# A minibinder against a Micrococcales acetyltransferase

The binder covers a mixed surface on a GNAT superfamily N-acetyltransferase from Micrococcales: a glutamate-rich helix, neighbouring strands, and loops bearing exposed aromatic and proline side chains. The binder meets it with its first and third helices and its loops.

Target: MPSATLIGDCATIAASRHAGASQFDYRPVTAQDVDGLAQAYLRAYPPGIAASNLDEARTEMLESFAGEFGTLLAGASLCAYHRDDLVGAILVVERSPWDPKLRCPFVIDLFVDPRWQGNGAGRVLLERSAGACLNEGHAQLALRVGEGTSPSASRIYASVGMVKIDPATL

Starting binder: MSKEEEELEERIRRLAQKIRKVLRGHGGELDPDDFDISDEKKAELKELSKDIDFSKREFPYDEMDEETKKDLAEKLEKIFKIMMNE

Structure prediction before any mutation:
Amino acid sequence: MPSATLIGDCATIAASRHAGASQFDYRPVTAQDVDGLAQAYLRAYPPGIAASNLDEARTEMLESFAGEFGTLLAGASLCAYHRDDLVGAILVVERSPWDPKLRCPFVIDLFVDPRWQGNGAGRVLLERSAGACLNEGHAQLALRVGEGTSPSASRIYASVGMVKIDPATL
Amino acid sequence: MSKEEEELEERIRRLAQKIRKVLRGHGGELDPDDFDISDEKKAELKELSKDIDFSKREFPYDEMDEETKKDLAEKLEKIFKIMMNE
């Protein structure tokens, strides 16, 4: 599947708001979330795509917190919980390190534990993250789709009005 | 296998994992022109990566001596730093 860069207006994404009857608690990610993040991350991708075991998943989450893939926006990087179970997360950085012409926040990960898929968590994570980006003065939010992008994630992006762009034309 | 070689193989695995994460955001293939770096760094990236298959999760460690593993680890670290514009 060819890769593509998608972009959306933060206000539009945030206003697409799934009704507020979500059973999940949403909050900024912290270091306490690493184990839950690693478990959900490992389960969310096909075997061998992202991580091969829990230790690799944990290491990748720690590297993301350390800024190895860009500086996280703490207010826009969120997890969703059902009681003590981490359901999913979105990790957003200040700028894409990979698309040199993009000058907006960039989603490096959006994933939901397969046991909780179909309950709207991924959409709410994106909507709330866009709202947080907007509150910090960012008009747009971007991400890249490709080999690791789930069909459910692709449907979410389209449903909140994200569109394909060619970063080279910016 | 010595403790030093074991640590070196683990370092290689972790560096390769980080590079694969970057490549997933770029369509899975390393193309130096996808990075906002100088022409010099693009040429360096191309030379460093020319014989490395990032789609594989394991390198042929049994066929590599310690010096070859050290060279690979150094190449991977340079590749990652260039990709992250460091």
């Amino acid at each position: 599947m060819p890769s593509a860069t998608l972009i959306g207006d933060c206000a539009t994404i945030a206003a697409s708001r799934h009704a507020g009857a979500s059973q999940f608690d949403y909050r900024p990610v912290t270091a306490q979330d690493v184990d839950g993040l690693a478990q959900a991350y490992l389960r969310a991708y096909p075997p061998g795509i992202a991580a091969s075991n829990l230790d690799e998943a944990r290491t990748e989450m720690l590297e993301s917190f350390a800024g190895e893939f860009g500086t996280l926006l703490a207010g826009a990087s969120l997890c969703a919980y059902h009681r003590d179970d981490l359901v999913g997360a979105i990790l957003v950085v200040e700028r894409s390190p990979w698309d040199p012409k993009l000058r907006c926040p960039f989603v490096i990960d959006l994933f939901v534990d397969p046991r909780w898929q179909g309950n709207g968590a991924g959409r709410v994570l994106l909507e709330r993250s866009a709202g947080a980006c907007l509150n910090e003065g960012h008009a747009q939010l971007a991400l890249r789709v490709g080999e690791g992008t789930s069909p459910s994630a692709s449907r979410i992006y389209a449903s909140v009005g994200m569109v394909k762009i060619d970063p080279a034309t910016l | 296998m010595s403790k030093e070689e074991e640590e070196l193989e683990e370092r290689i695995r972790r560096l390769a994992q980080k590079i694969r994460k970057v490549l997933r955001g770029h369509g899975g293939e390393l193309d130096p022109d996808d990075f906002d770096i100088s022409d010099e760094k693009k040429a360096e990236l191309k030379e460093l990566s020319k014989d490395i298959d990032f789609s594989k999760r394991e390198f042929p460690y049994d066929e590599m001596d310690e010096e070859t593993k050290k060279d690979l680890a150094e190449k991977l670290e340079k590749i990652f730093k260039i990709m992250m514009n460091e």

All structures here are computed, and each change in binding is a model's judgement of the interface, not a measurement. Every design is compared with the parent, the best sequence up to that point.

## Helix 1 and the acidic face

The first design is p.Gln17Arg. Binder Gln17 lies against target Glu56 and hydrogen-bonds to its backbone. The predicted effect is neutral, and the parent stays. Arg17 still rests on Glu56 and forms salt bridges with target Glu60 and Glu63, but loses the hydrogen bond, so gain and loss may cancel.

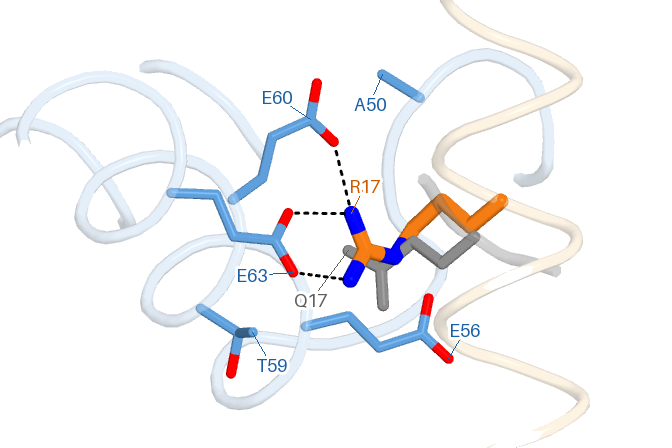
The p.Gln17Arg site with target Ala50, Glu56, Thr59, Glu60 and Glu63; the old side chain is gray, the new one orange and the target's residues blue. The close-ups each come from a single predicted structure, whose polar contacts are dashed; the text goes by what most predictions agree on, which may be fewer bonds.

One turn earlier, p.Arg14Tyr replaces an arginine paired with target Glu63. The modelled interaction gets weaker. The variant cannot be placed reliably, but a neutral ring is presumably a poor substitute for a positive charge beside this acidic helix.

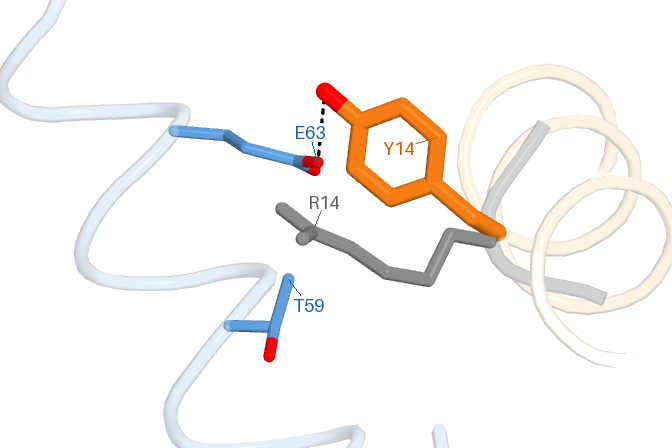
The p.Arg14Tyr site with target Thr59 and Glu63.

Next comes p.Arg24Ala. Binder Arg24 hydrogen-bonds to target Tyr41 and the Ile49 backbone, lies along Ile49 and Ala50, and pairs with Glu60. The predicted effect is negative, with no dependable binding arrangement. A methyl group probably offers too little to replace that network.

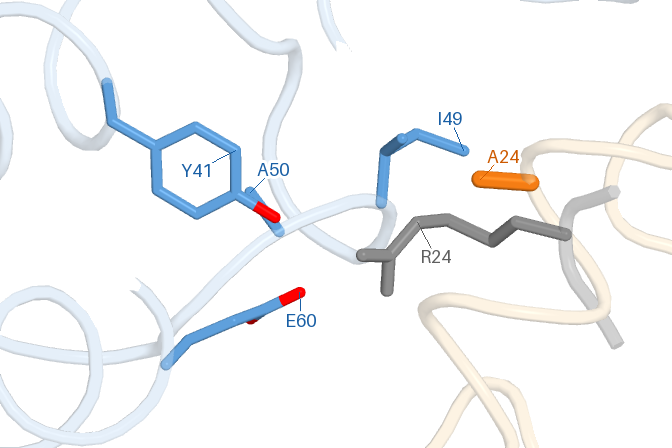
The p.Arg24Ala site with target Tyr41, Ile49, Ala50 and Glu60.

## Around target Phe69

One design combines p.Asp34Glu, at a loop position with no lasting target contact, and p.Phe80Val, where a helix 3 ring meets target Phe69. Together they weaken the modelled interaction and leave the binder's placement uncertain. Lost aromatic packing is a plausible cause, though neither replacement is tested alone.

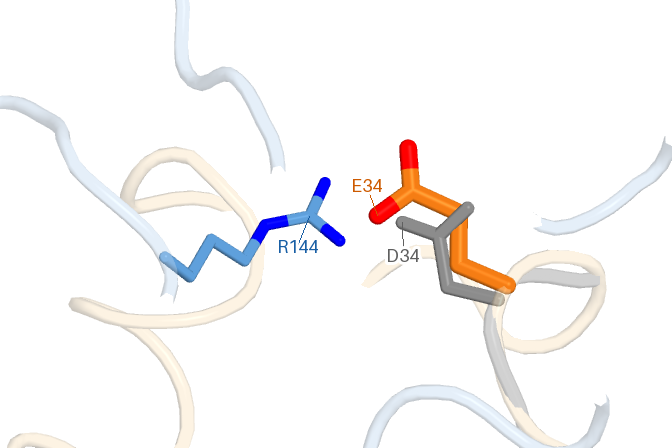
The p.Asp34Glu site with target Arg144, the variant laid onto the parent's pose.

With p.Lys18Asn, helix 1 gives up a lysine that leans on target Glu63 and Phe69 and pairs with Glu68. The predicted effect is roughly neutral, and the parent is kept. The model is unsure where this variant sits, however, so this is thin evidence that the lysine is dispensable.

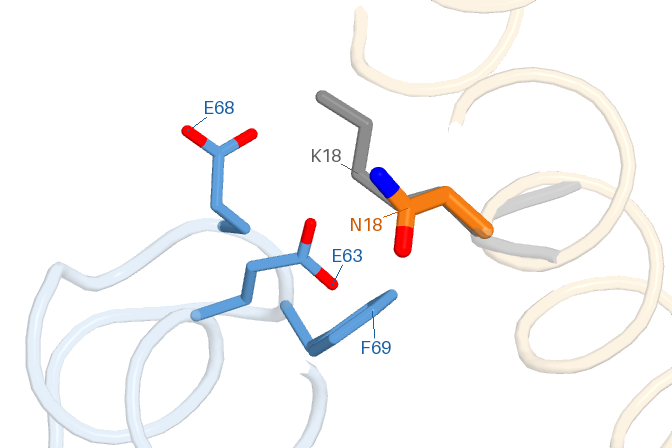
The p.Lys18Asn site with target Glu63, Glu68 and Phe69, the variant laid onto the parent's pose.

## The end of helix 1 and its neighbours

In the loop after helix 1, p.His26Tyr replaces a histidine that only grazes target Ser3, Trp98 and Arg144. The modelled interaction gets much stronger, and this design becomes the parent. Tyr26 settles against Arg144, plausibly because a larger aromatic face suits arginine's flat, charged group. Elsewhere, binder Arg24 gains a backbone-to-backbone hydrogen bond with target Glu147, and binder Asn85 reaches target Pro100 and the Pro97 backbone.

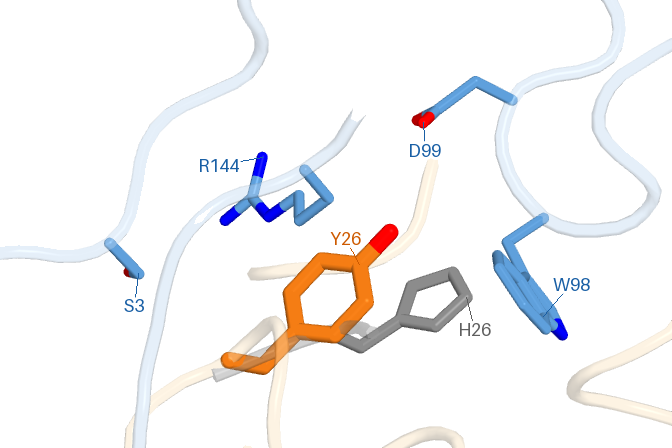
The p.His26Tyr site with target Ser3, Trp98, Asp99 and Arg144.

The following design pairs p.Gly25Trp with p.Met84Leu. Binder Gly25 hydrogen-bonds through its backbone to target Arg144, while Met84, in helix 3, touches target Phe69, Pro97 and Trp98. Their predicted effect is negative. Trp25 adds a backbone bond to target Ser3 and packing against Trp98, Ile108 and Arg144, but Leu84 loses Phe69 and binder Asn85 loses its proline contacts. The bulky indole may disturb the fit, although either replacement could be responsible.

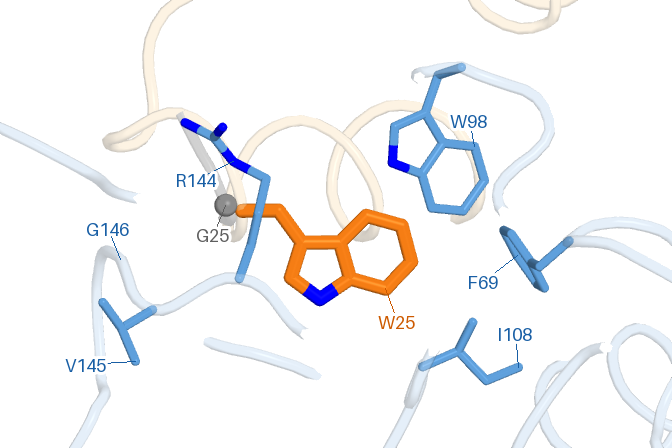
The p.Gly25Trp site with target Phe69, Trp98, Ile108, Arg144, Val145 and Gly146.

In p.Val22Met, the residue replaced is a helix 1 valine resting on target Trp98. The modelled interaction gets much weaker. Met22 still touches Trp98, but the binder loses the Gln17 and Arg24 bonds to the target backbone, along with a salt bridge from Asp36 to target Lys101. Perhaps the long, unbranched chain seats the helix differently.

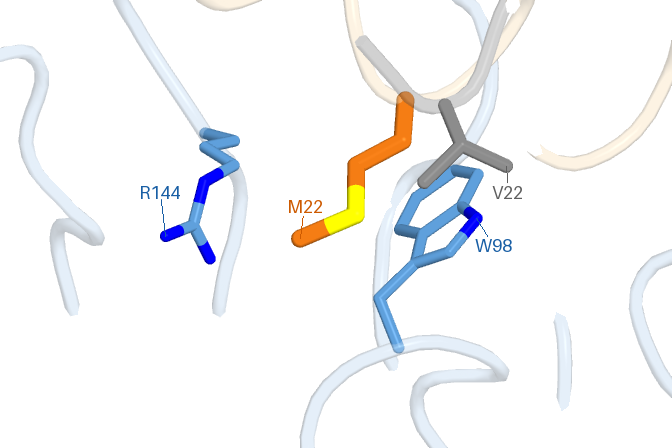
The p.Val22Met site with target Trp98 and Arg144.

Position 24 returns with p.Arg24Gln. In this parent the arginine engages target Tyr41, Ile49, Ala50 and Glu60, and its backbone bonds to Glu147. The predicted effect is strongly negative, and no trustworthy pose emerges. Glutamine can donate hydrogen bonds but, like alanine, lacks the reach and charge this site seems to require.

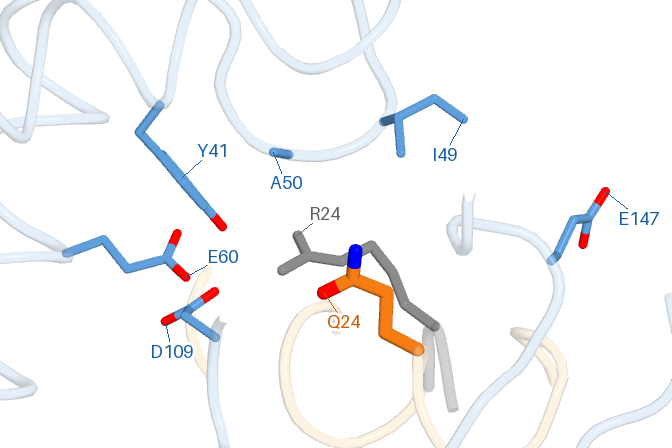
The p.Arg24Gln site with target Tyr41, Ile49, Ala50, Glu60, Asp109 and Glu147.

## Helix 3 and the Pro97–Trp98 loop

Another design joins p.Tyr26Phe, at the ring against target Arg144, with p.Met83Arg, at a helix 3 residue that just brushes target Pro97 and Trp98. The modelled interaction weakens. Phe26 keeps the Arg144 contact and Arg83 lies against Trp98, while binder Gln17 and Asn85 lose hydrogen bonds. The cost could come from the missing hydroxyl, the new charge, or both.

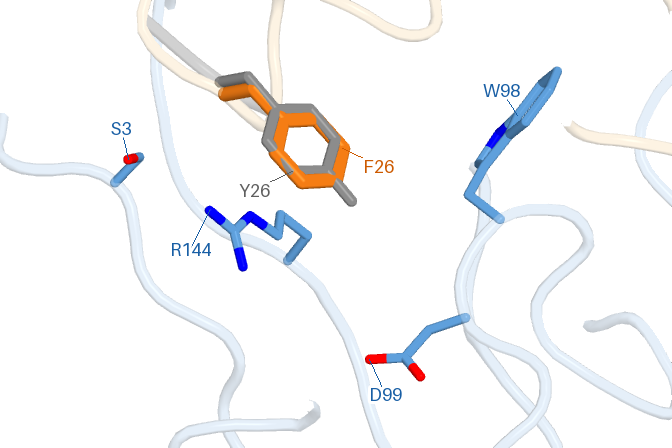
The p.Tyr26Phe site with target Ser3, Trp98, Asp99 and Arg144.

Within helix 3, p.Lys75Arg arrives with p.Met84Val. Lys75 has no persistent target contact, whereas Met84 touches target Phe69, Pro97 and Trp98. The predicted effect is positive, and both replacements pass into the new parent. Arg75 also makes no lasting contact, and Val84 keeps only Pro97. However, binder Phe35 now meets target Trp98, the Gly25 backbone bonds to target Ser3, and Lys18 packs against target Glu68. A smaller residue at 84 may let the surfaces settle together, but the two replacements cannot be credited separately.

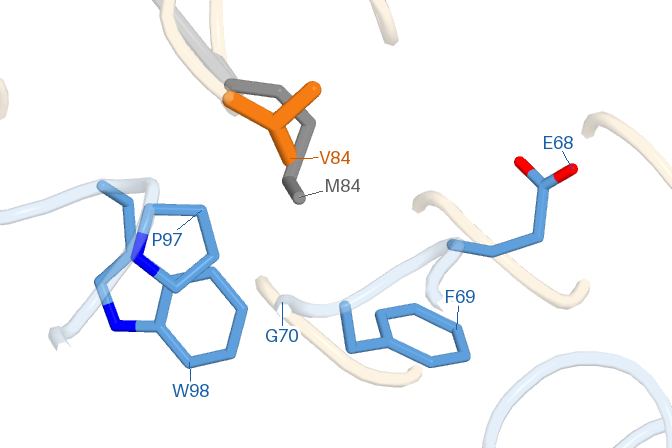
The p.Met84Val site with target Glu68, Phe69, Gly70, Pro97 and Trp98.

## The interface margins

On helix 1, p.Arg14Ala removes a side chain that now lies against target Thr59 as well as pairing with Glu63. The modelled interaction gets weaker. Ala14 scarcely reaches Glu63, which, alongside the tyrosine result, suggests that a long, positive side chain matters here.

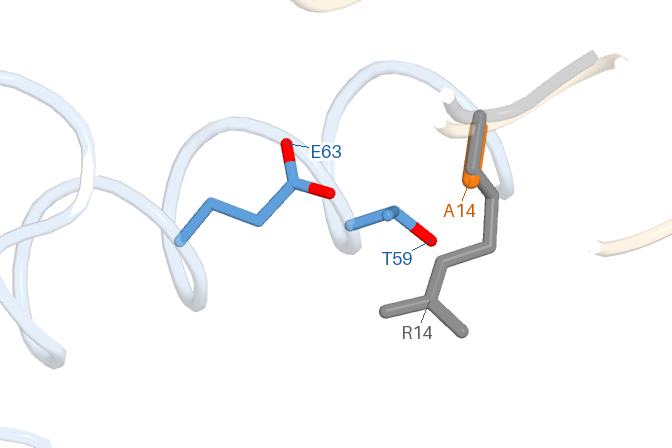
The p.Arg14Ala site with target Thr59 and Glu63.

The replacement p.Thr68Glu alters a helix 3 position with no regular target contact. The modelled interaction is essentially unchanged, so the parent stands. The new glutamate finds no partner either, and the loss of packing by binder Lys18 and Phe35 carries no evident cost.

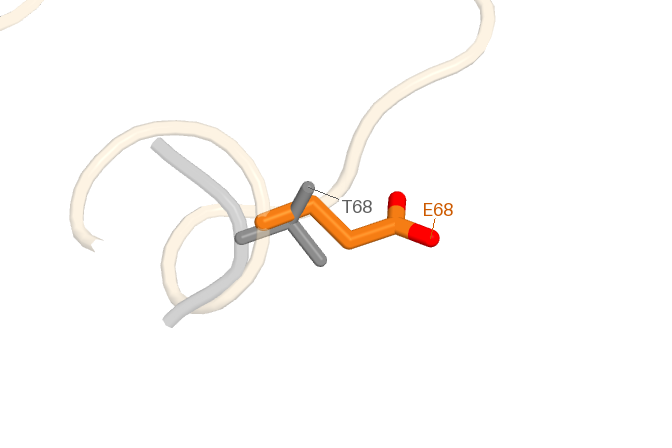
The p.Thr68Glu site, with no target residue near enough to draw.

## Beside target Trp98 and Arg144

With p.Val22Ile, the valine on target Trp98 grows by one carbon. The modelled interaction gets stronger, and this design becomes the parent. Ile22 retains the Trp98 contact, and binder Arg57 gains a hydrogen bond to the target Ala50 backbone. Unlike methionine, isoleucine keeps valine's branch near the backbone, so it may fill the space better without unsettling the helix.

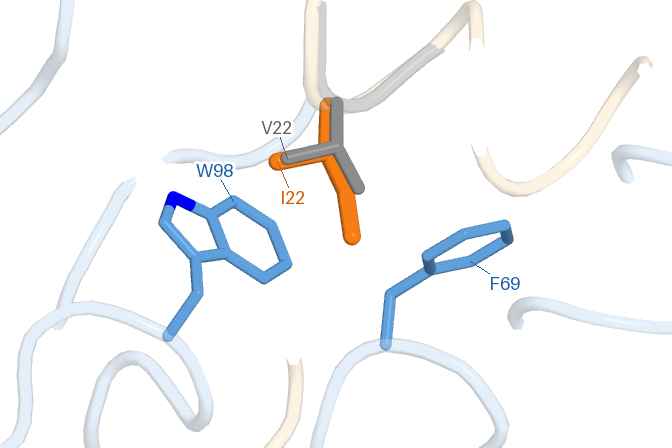
The p.Val22Ile site with target Phe69 and Trp98.

In p.Tyr26Asn, a small amide replaces the ring that now contacts both target Trp98 and Arg144. The predicted effect is strongly negative. The binder shifts, and Asn26 only skims target Ser3, Gly146, Glu147 and Gly148. Binder Arg14, Lys18 and Arg24 each lose a contact, suggesting that the ring helps position the whole helix.

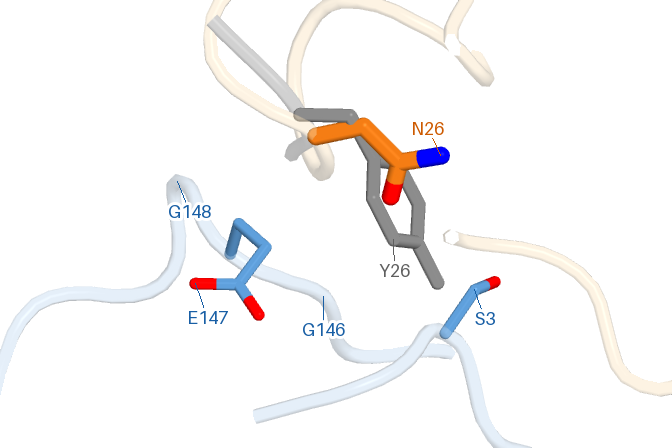
The p.Tyr26Asn site with target Ser3, Gly146, Glu147 and Gly148, the old binder laid onto the new pose.

## What this surface asks of a binder

The best design carries p.Val22Ile, p.His26Tyr, p.Lys75Arg and p.Met84Val. Its modelled interaction is much stronger than the starting binder's, and its interface is predicted with confidence.

Final binder: MSKEEEELEERIRRLAQKIRKILRGYGGELDPDDFDISDEKKAELKELSKDIDFSKREFPYDEMDEETKKDLAERLEKIFKIMVNE

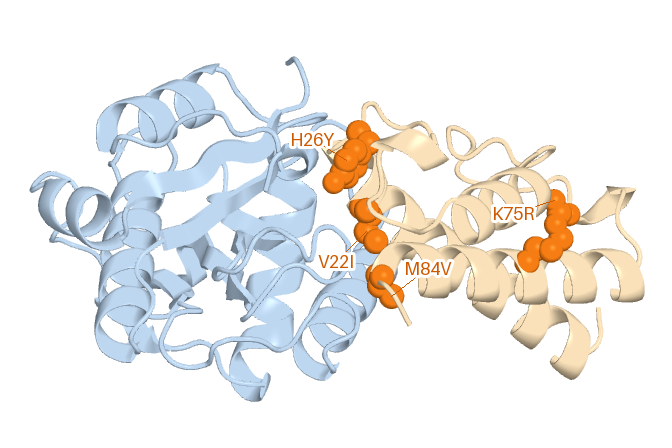
The final complex, with the target pale blue, the binder pale orange and side chains that differ from the start as orange spheres.

The predictions favor long, positive side chains toward the target's acidic face. Arginine is preferred at binder positions 14 and 24, although in the final model Arg14 packs against target Thr59 and neither arginine retains its salt bridge. Binder Lys18 pairs with target Glu68, and the untested Lys21 and Arg57 supply further salt bridges. An added charge at 17 brings no predicted gain.

Against target Trp98 and Arg144, the predictions favor branched, hydrophobic isoleucine at binder position 22 and aromatic tyrosine at 26. Support for Gly25, for Phe80 against target Phe69 and for Val84 against target Pro97 is less direct, since it comes from paired replacements. The choices to avoid, by these predictions, are neutral residues at 14 or 24, methionine at 22 and a small polar side chain at 26.